Scientist: The target is the uncharacterized HTH-type transcriptional regulator PF2053 from Pyrococcus furiosus.

Target sequence: MRRMDKVDLQLIKILSQNSRLTYRELAEMLGTTRQRVARKVDKLKKLGIIRKFTIIPNLEKLNYMYAILLIKVKATENIYQVAKVLKDHEDVKILELGVGKYNIIAHVLVPKDIKKAQEKVNDVIKEINGIEDLEVEFVSDIPKFELL

Starting minibinder: GLSPEQEERIRILDEEDDAINAVQAVYDDEYLPADDDDRPGEPGAPGNTPPEIAAEADALYDRLDALDDRRADAMTDEQIVRKYFFGQ

Predicted starting complex, target first:
């Protein structure tokens, strides 16, 4: 697999801050052509380095929040099968696999109403077998959201 | 930072890059549609580049791809990230 190069990294930096720029604007910023930029963006998409183009909505203003599930799966369970169940769940918006006390972290989109939020968390938890340990944290606000 | 030998190799590769981009810019200006609103993640307008010009442009893009690899190979992964992502 080809290493990340100059143009790849410059594109990722620029697009992580503003992905609404045109190919012409990107080409001017990078000192290259529109077609070279388009080829590089296509490569980054095909490699899965750029996963998607989307927006970051303000969940608090939409009366939603995340419930973060910190999950330890029993060593006898297939963690990837558990992760697939969670990945396929419509309300699980972020799913992270890790090494440590917890091996799965799931961000569940829930209403700000705590009773309804707990019901939705319980519905997600029912889909999972083999939980050894579980912590639930409700996120009241996200004052900073930057991925890069 | 980069050694003087690495800096010189990068400078030479950047000069070759500039030369190829100058040829490609002529093709972009002459044959691509006037729709400058194309953006990453959106459908683009179709071009009208003649097939023989499209083939020549593809060959130059292959050269640019090879040049990108040569530039990256002249540096460690840490040096590449420092230079082109962090501007150091």
């Amino acid at each position: 697999m080809r290493r990340m190069d100059k143009v790849d990294l410059q594109l990722i930096k620029i697009l992580s801050q503003n992905s609404r720029l045109t190919y012409r604007e990107l080409a001017e910023m990078l000192g290259t052509t529109r077609q070279r930029v388009a080829r590089k963006v296509d490569k980054l998409k095909k490699l899965g380095i750029i996963r998607k183009f989307t927006i970051i909505p303000n969940l608090e203003k939409l009366n939603y929040m995340y419930a973060i599930l910190l999950i330890k799966v029993k060593a006898t369970e297939n963690i990837y099968q558990v992760a697939k169940v969670l990945k396929d769940h419509e309300d699980v918006k972020i799913l992270e696999l890790g090494v440590g006390k917890y091996n799965i972290i799931a961000h569940v989109l829930v209403p700000k109403d705590i009773k309804k939020a707990q019901e939705k968390v319980n519905d997600v938890i029912k889909e999972i077998n083999g939980i050894e340990d579980l912590e639930v944290e409700f996120v009241s606000d996200i004052p900073k959201f930057e991925l890069l | 930072g980069l050694s003087p030998e690495q800096e010189e190799r990068i400078r030479i590769l950047d000069e070759e890059d500039d030369a190829i981009n100058a040829v490609q810019a002529v093709y972009d200006d002459e044959y691509l549609p006037a729709d400058d609103d194309d953006r990453p993640g959106e459908p683009g307008a179709p071009g009208n580049t003649p097939p023989e010009i499209a083939a020549e442009a593809d060959a130059l893009y292959d050269r640019l791809d090879a040049l990108d690899d040569r530039r990256a190979d002249a540096m460690t992964d840490e040096q590449i990230v420092r230079k082109y992502f962090f501007g150091q």

All structures and binding outcomes here are computed, not measured.

What happens when the binder changes glutamine 24 to leucine, alanine 25 to isoleucine, aspartate 38 to serine and tyrosine 61 to aspartate?

Colleague: This mutant outperforms the start in silico and becomes the parent sequence. Tyr61 lay against the target's Gln35, Arg36 and Arg39, whereas Asp61 forms salt bridges with both arginines. Ile25 meets target Thr32, Leu24 loosens from target Thr33, and Ser38 keeps the backbone hydrogen bond to target Tyr23. Charge pairing and new packing may both help, but no substitution is isolated.

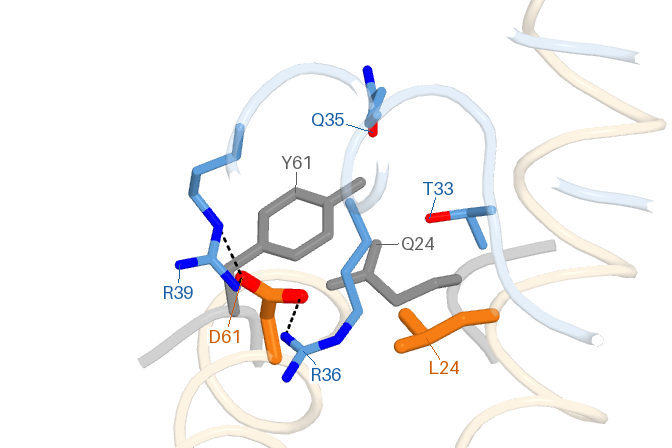
Tyrosine 61 to aspartate and glutamine 24 to leucine near target Thr33, Arg36 and Arg39, with old side chains gray, new ones orange and target residues blue. In every panel, a dashed line is a polar contact in that particular model; some don't hold up in repeat predictions, and the text doesn't count them.

Scientist: What about arginine 39 to phenylalanine, aspartate 61 to threonine and aspartate 65 to tyrosine?

Colleague: That is predicted to be deleterious. Both aspartates lose their salt bridges to target Arg36 and Arg39, which probably outweighs Phe39's added contact with target Leu21.

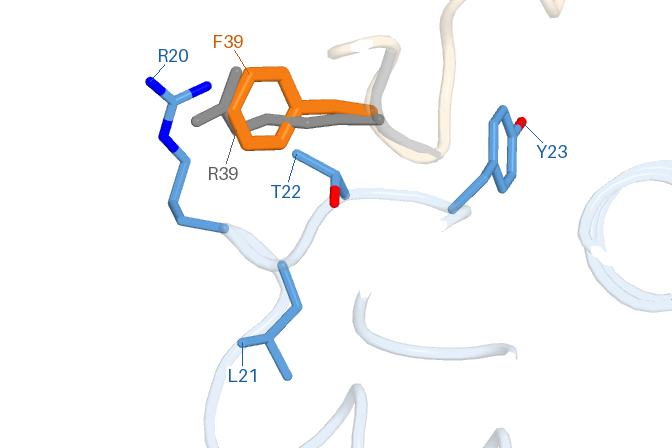
Arginine 39 to phenylalanine beside target Arg20, Leu21 and Thr22.

Scientist: And arginine 39 to leucine, glycine 41 to leucine, glutamate 42 to isoleucine and phenylalanine 85 to glutamate?

Colleague: It underperforms severely in silico, and the binder cannot be placed reliably. Phe85 covered target Ile12, Lys13 and Leu148, a largely nonpolar surface that may not suit a carboxylate. The loop substitutions could also be responsible.

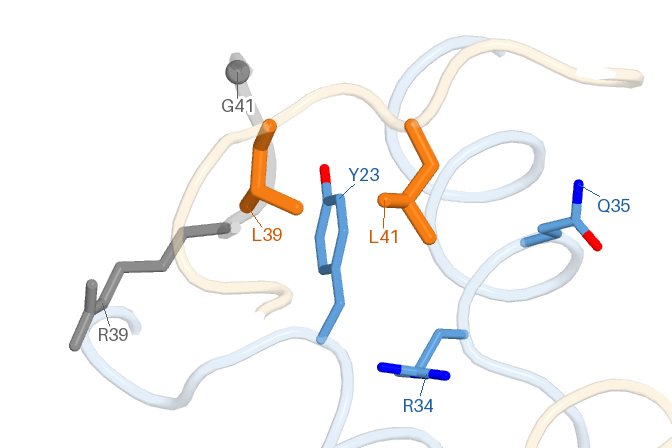
Arginine 39 to leucine and glycine 41 to leucine, with target Tyr23, Arg34 and Gln35 and the old binder overlaid on the new pose.

Scientist: How about aspartate 14 to tyrosine, arginine 39 to histidine, glycine 41 to tryptophan and phenylalanine 85 to glutamate?

Colleague: This is predicted to be very damaging, again without a trustworthy bound arrangement. The parent's Asp14 pairs with target Lys6, and its Gly41 skims target Tyr23, Lys45 and Phe53. Lost pairing, a crowded loop and Glu85 are all possible causes.

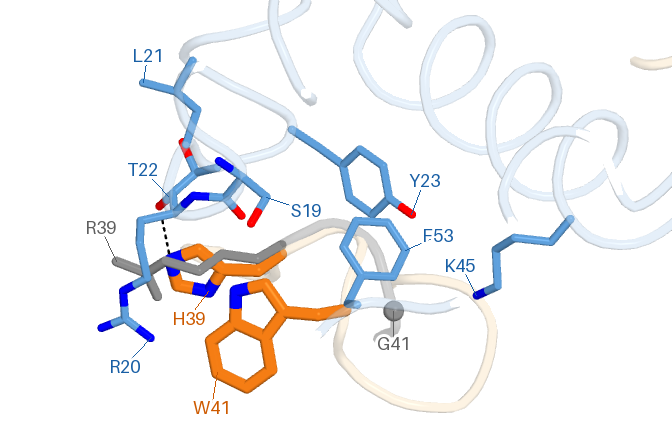
Arginine 39 to histidine and glycine 41 to tryptophan, with target Arg20, Tyr23 and Phe53.

Scientist: What do leucine 24 to serine and valine 81 to isoleucine do?

Colleague: They are predicted to be neutral, so the parent sequence stays. Either residue at 24 only grazes target Thr33, and Ile81 rests on target Leu9 as valine did.

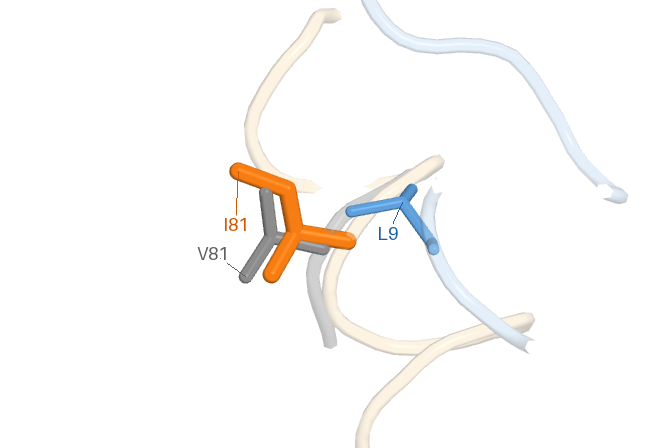
Valine 81 to isoleucine beside target Leu9.

Scientist: And glycine 44 to leucine with alanine 54 to glutamine?

Colleague: The pair is predicted to be beneficial and is carried forward. Gly44 hardly reached target Tyr23, while Leu44 nestles against that ring and target Arg34, Gln35 and Ala38. Gln54 merely brushes Gln35. Nonpolar burial at 44 seems the likelier cause, although the substitutions are not separated.

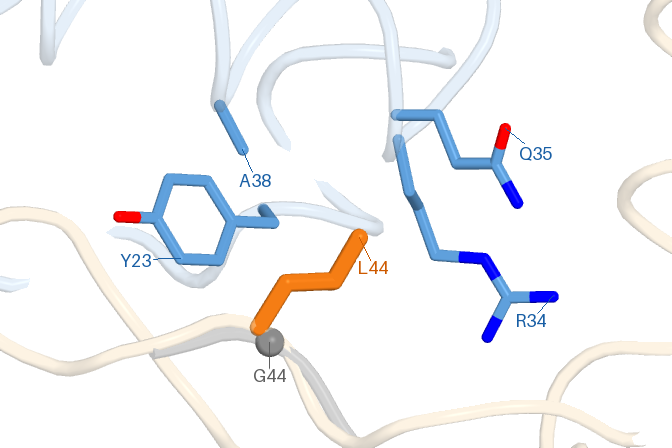
Glycine 44 to leucine among target Tyr23, Arg34, Gln35 and Ala38.

Scientist: What of serine 38 to aspartate, arginine 39 to leucine and aspartate 61 to tyrosine?

Colleague: They are predicted to be tolerated, but are not kept. Asp38 retains the backbone bond to target Tyr23, and Leu39 still touches target Arg20 and Thr22. Tyr61 trades salt bridges for packing on the same arginines and a hydrogen bond to target Thr33, so charge at 61 appears replaceable.

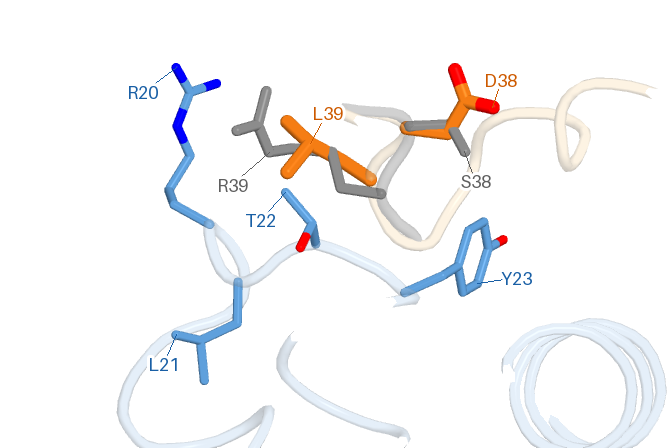
Arginine 39 to leucine and serine 38 to aspartate near target Arg20, Thr22 and Tyr23.

Scientist: How do aspartate 17 to isoleucine, isoleucine 80 to leucine and phenylalanine 85 to leucine fare?

Colleague: Together they are predicted to be advantageous and enter the parent sequence. Position 17 has no lasting target contact either way. Leu80 stays on target Leu9, and Leu85 holds target Leu9, Ile12 and Lys13 while losing Leu148. These contacts do not explain the gain.

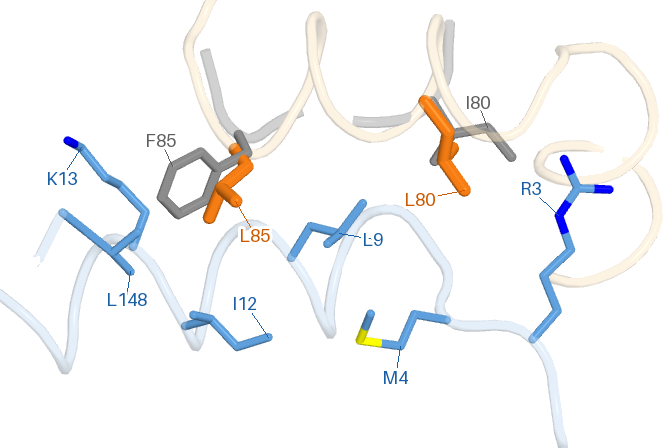
Phenylalanine 85 to leucine and isoleucine 80 to leucine near target Leu9, Ile12 and Lys13.

Scientist: And arginine 39 to leucine, aspartate 61 to glutamine, alanine 72 to glutamate and methionine 75 to glutamine?

Colleague: In silico, this mutant underperforms. Gln61 gives up the salt bridge to target Arg36, and Glu72 puts negative charge against target Asp5; either could be costly. Leu39 keeps its position's packing, and Gln75 preserves the backbone bond to target Arg3.

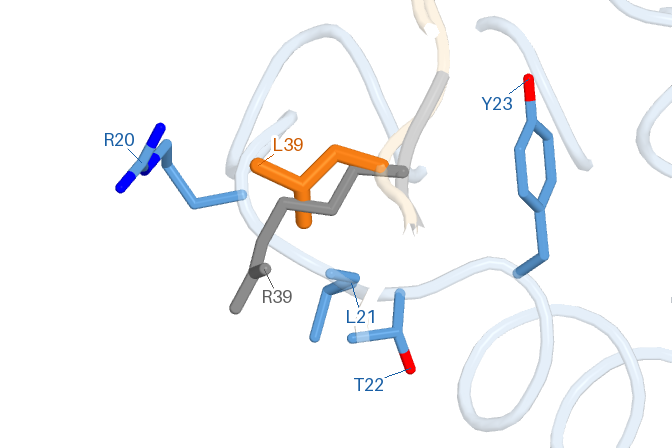
Arginine 39 to leucine beside target Arg20 and Thr22.

Scientist: What about arginine 39 to glutamine, glycine 41 to valine and valine 81 to isoleucine?

Colleague: The set is predicted to be neutral and is not retained. Gln39 hydrogen-bonds to target Arg20 without arginine's like charge, Val41 reaches target Phe53, and Ile81 remains on target Leu9. A modest side chain apparently fits at 41.

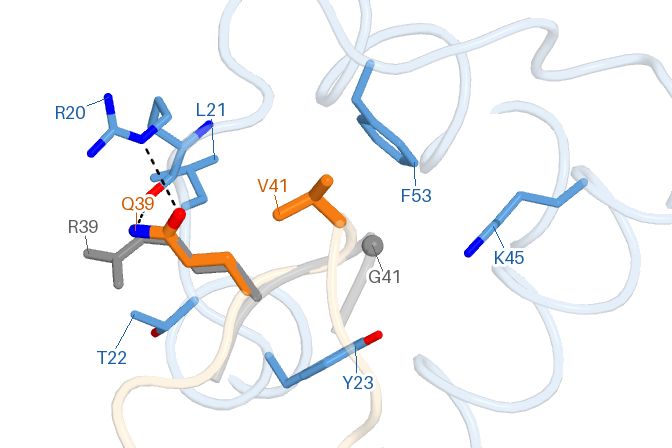
Arginine 39 to glutamine and glycine 41 to valine near target Arg20, Tyr23 and Phe53.

Scientist: And aspartate 29 to asparagine, arginine 39 to tyrosine, arginine 71 to histidine and alanine 72 to threonine?

Colleague: These are predicted to be tolerated, leaving the parent sequence unchanged. Tyr39 and His71 remove like charges near target Arg20 and Lys6, respectively, while positions 29 and 72 keep their contacts. Those repulsions may cost little.

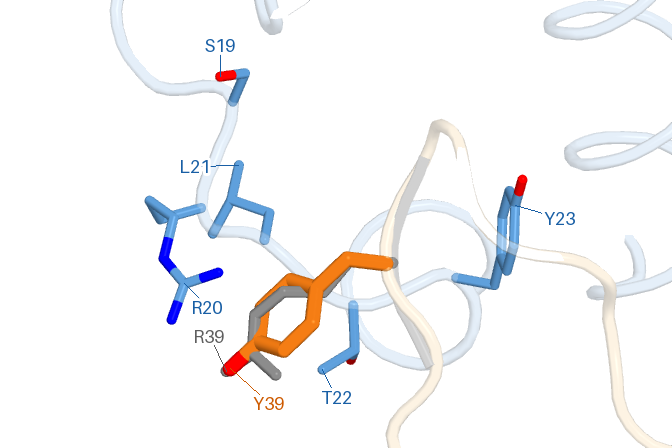
Arginine 39 to tyrosine beside target Arg20, Leu21 and Thr22.

Scientist: What follows from aspartate 28 to tyrosine, arginine 39 to lysine, proline 40 to methionine and alanine 72 to tryptophan?

Colleague: The combination is predicted to be deleterious. Tyr28 loses aspartate's salt bridge and hydrogen bonds to target Arg34. Met40 reaches target Ser19 and Ile50 but abandons Leu15, Tyr23 and Leu26, and Trp72 drops the backbone bond to target Arg3. Any of these losses could matter.

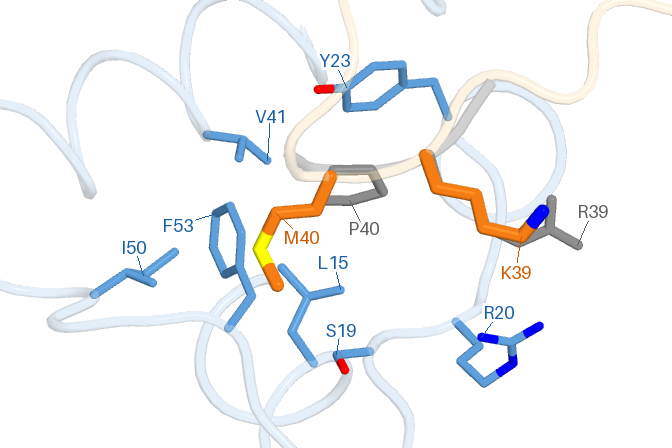
Proline 40 to methionine and arginine 39 to lysine near target Arg20, Tyr23, Val41 and Phe53.

Scientist: And proline 40 to methionine with aspartate 61 to glutamine, aspartate 69 to glutamine and leucine 85 to glutamine?

Colleague: It also underperforms in silico. Met40 again leaves target Tyr23 and Leu26, suggesting that proline's compact ring fits this pocket better. However, Gln61 also loses the salt bridge to target Arg36, and Gln85 loses target Ile12.

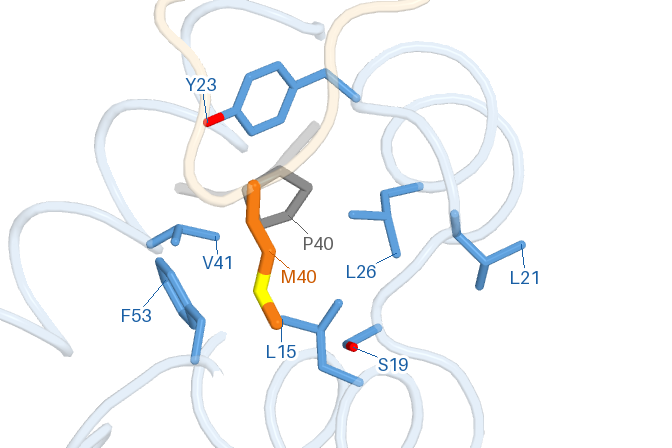
Proline 40 to methionine among target Leu15, Tyr23, Leu26 and Phe53.

Scientist: How about glycine 41 to leucine, leucine 80 to tryptophan, valine 81 to isoleucine and tyrosine 84 to tryptophan?

Colleague: That is predicted to be strongly damaging. Leu41 presses on target Tyr23 and Phe53, while binder Ser38 loses its backbone bond and packing with Tyr23. Both tryptophans touch target Lys6 and Leu9, and Ile81 nearly loses Leu9. Added bulk may displace the loop, the helix or both.

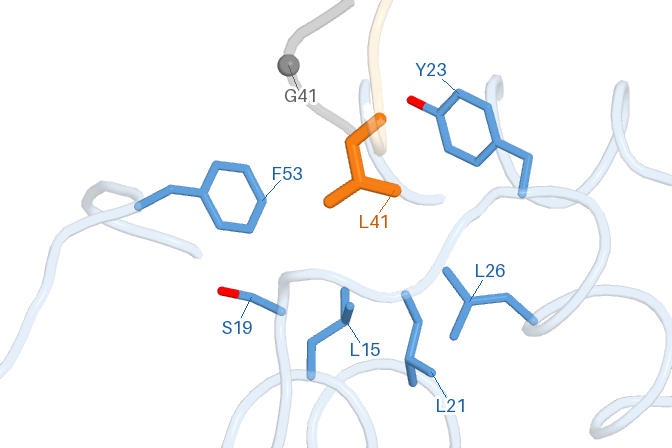
Glycine 41 to leucine near target Tyr23 and Phe53, with the old binder overlaid on the new pose.

Scientist: What do leucine 32 to glycine and arginine 39 to glutamate give?

Colleague: They are predicted to be neutral and are not adopted. Glu39 gains a salt bridge to target Arg20, but Gly32 gives up packing against target Arg34 and Gln35. The effects may cancel, or both may be small.

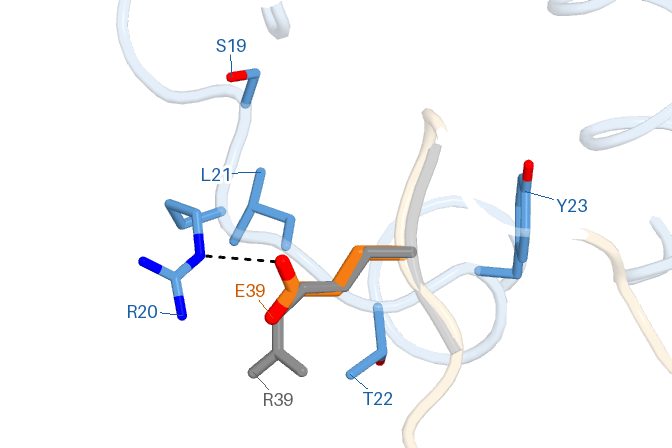
Arginine 39 to glutamate beside target Arg20, Leu21 and Thr22.

Scientist: And aspartate 37 to lysine, aspartate 69 to alanine and methionine 75 to leucine?

Colleague: This mutant is predicted to be tolerated, and the parent sequence stands. These side chains probably contribute little: before and after, 37 only skims target Thr22, 69 has no stable partner, and 75 bonds to target Arg3 through its backbone.

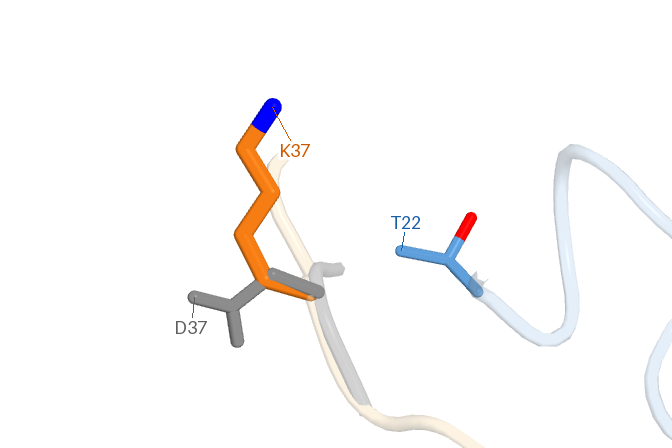
Aspartate 37 to lysine beside target Thr22.

Scientist: What about aspartate 28 to asparagine, aspartate 68 to tryptophan and valine 81 to phenylalanine?

Colleague: It underperforms slightly in silico. Asn28 still hydrogen-bonds to target Arg34 but lacks the salt bridge. Trp68 exchanges salt bridges to target Arg36 and Lys40 for contact with target Asp5, Lys6 and Val7, while Phe81 stays on target Leu9. New packing may partly offset the lost charge pairs.

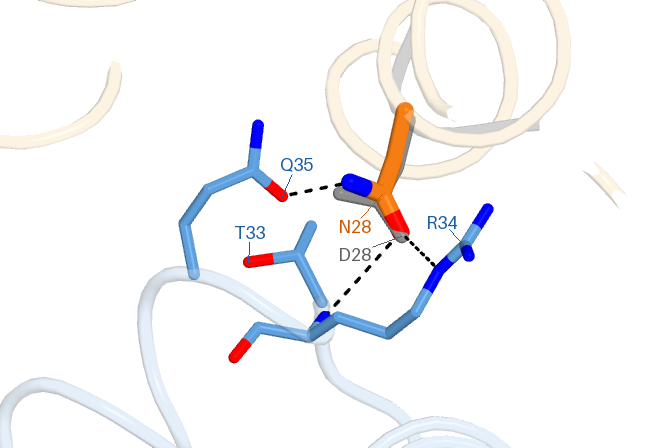
Aspartate 28 to asparagine near target Thr33, Arg34 and Gln35.

Scientist: Which design is best overall?

Colleague: The parent sequence carrying Ile17, Leu24, Ile25, Ser38, Leu44, Gln54, Asp61, Leu80 and Leu85. It far outperforms the start in silico, with a confidently predicted interface.

Its sequence: GLSPEQEERIRILDEEIDAINAVLIVYDDEYLPADDDSRPGEPLAPGNTPPEIQAEADALDDRLDALDDRRADAMTDEQLVRKYLFGQ

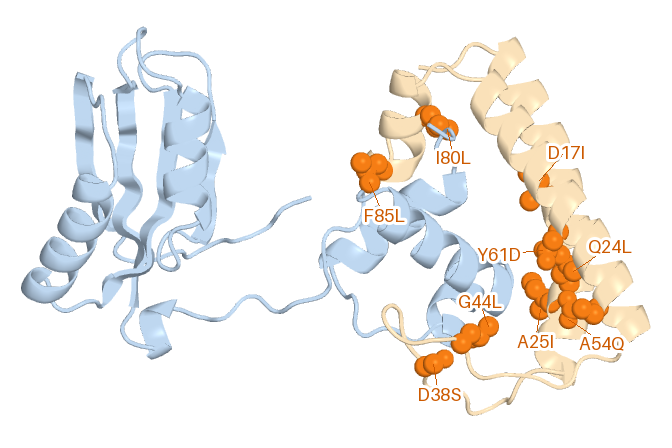
The final complex, with the target pale blue, the binder pale orange and side chains that differ from the start as orange spheres.

Scientist: What does this target want from a binder?

Colleague: The predictions favor acidic side chains facing its basic surface, though combined substitutions make single-residue lessons tentative. Binder Asp28 pairs with target Arg34, and binder Asp61, Asp65 and Asp68 engage target Arg36, Arg39 and Lys40. Tyrosine can apparently serve at 61, whereas threonine and glutamine appear only in poorer mutants.

They also favor a closely fitting binder loop: the backbone at 38 bonded to target Tyr23, proline at 40 in the neighboring hydrophobic pocket, and leucine at 44. Binder position 39 accepts varied chemistry. Moderately sized nonpolar residues at binder 80, 81 and 85, alongside Tyr84, suit the patch around target Leu9 and Ile12.

The predictions argue against stripping the binder's paired aspartates, putting methionine at 40, placing leucine or tryptophan at 41, or making 85 polar or charged.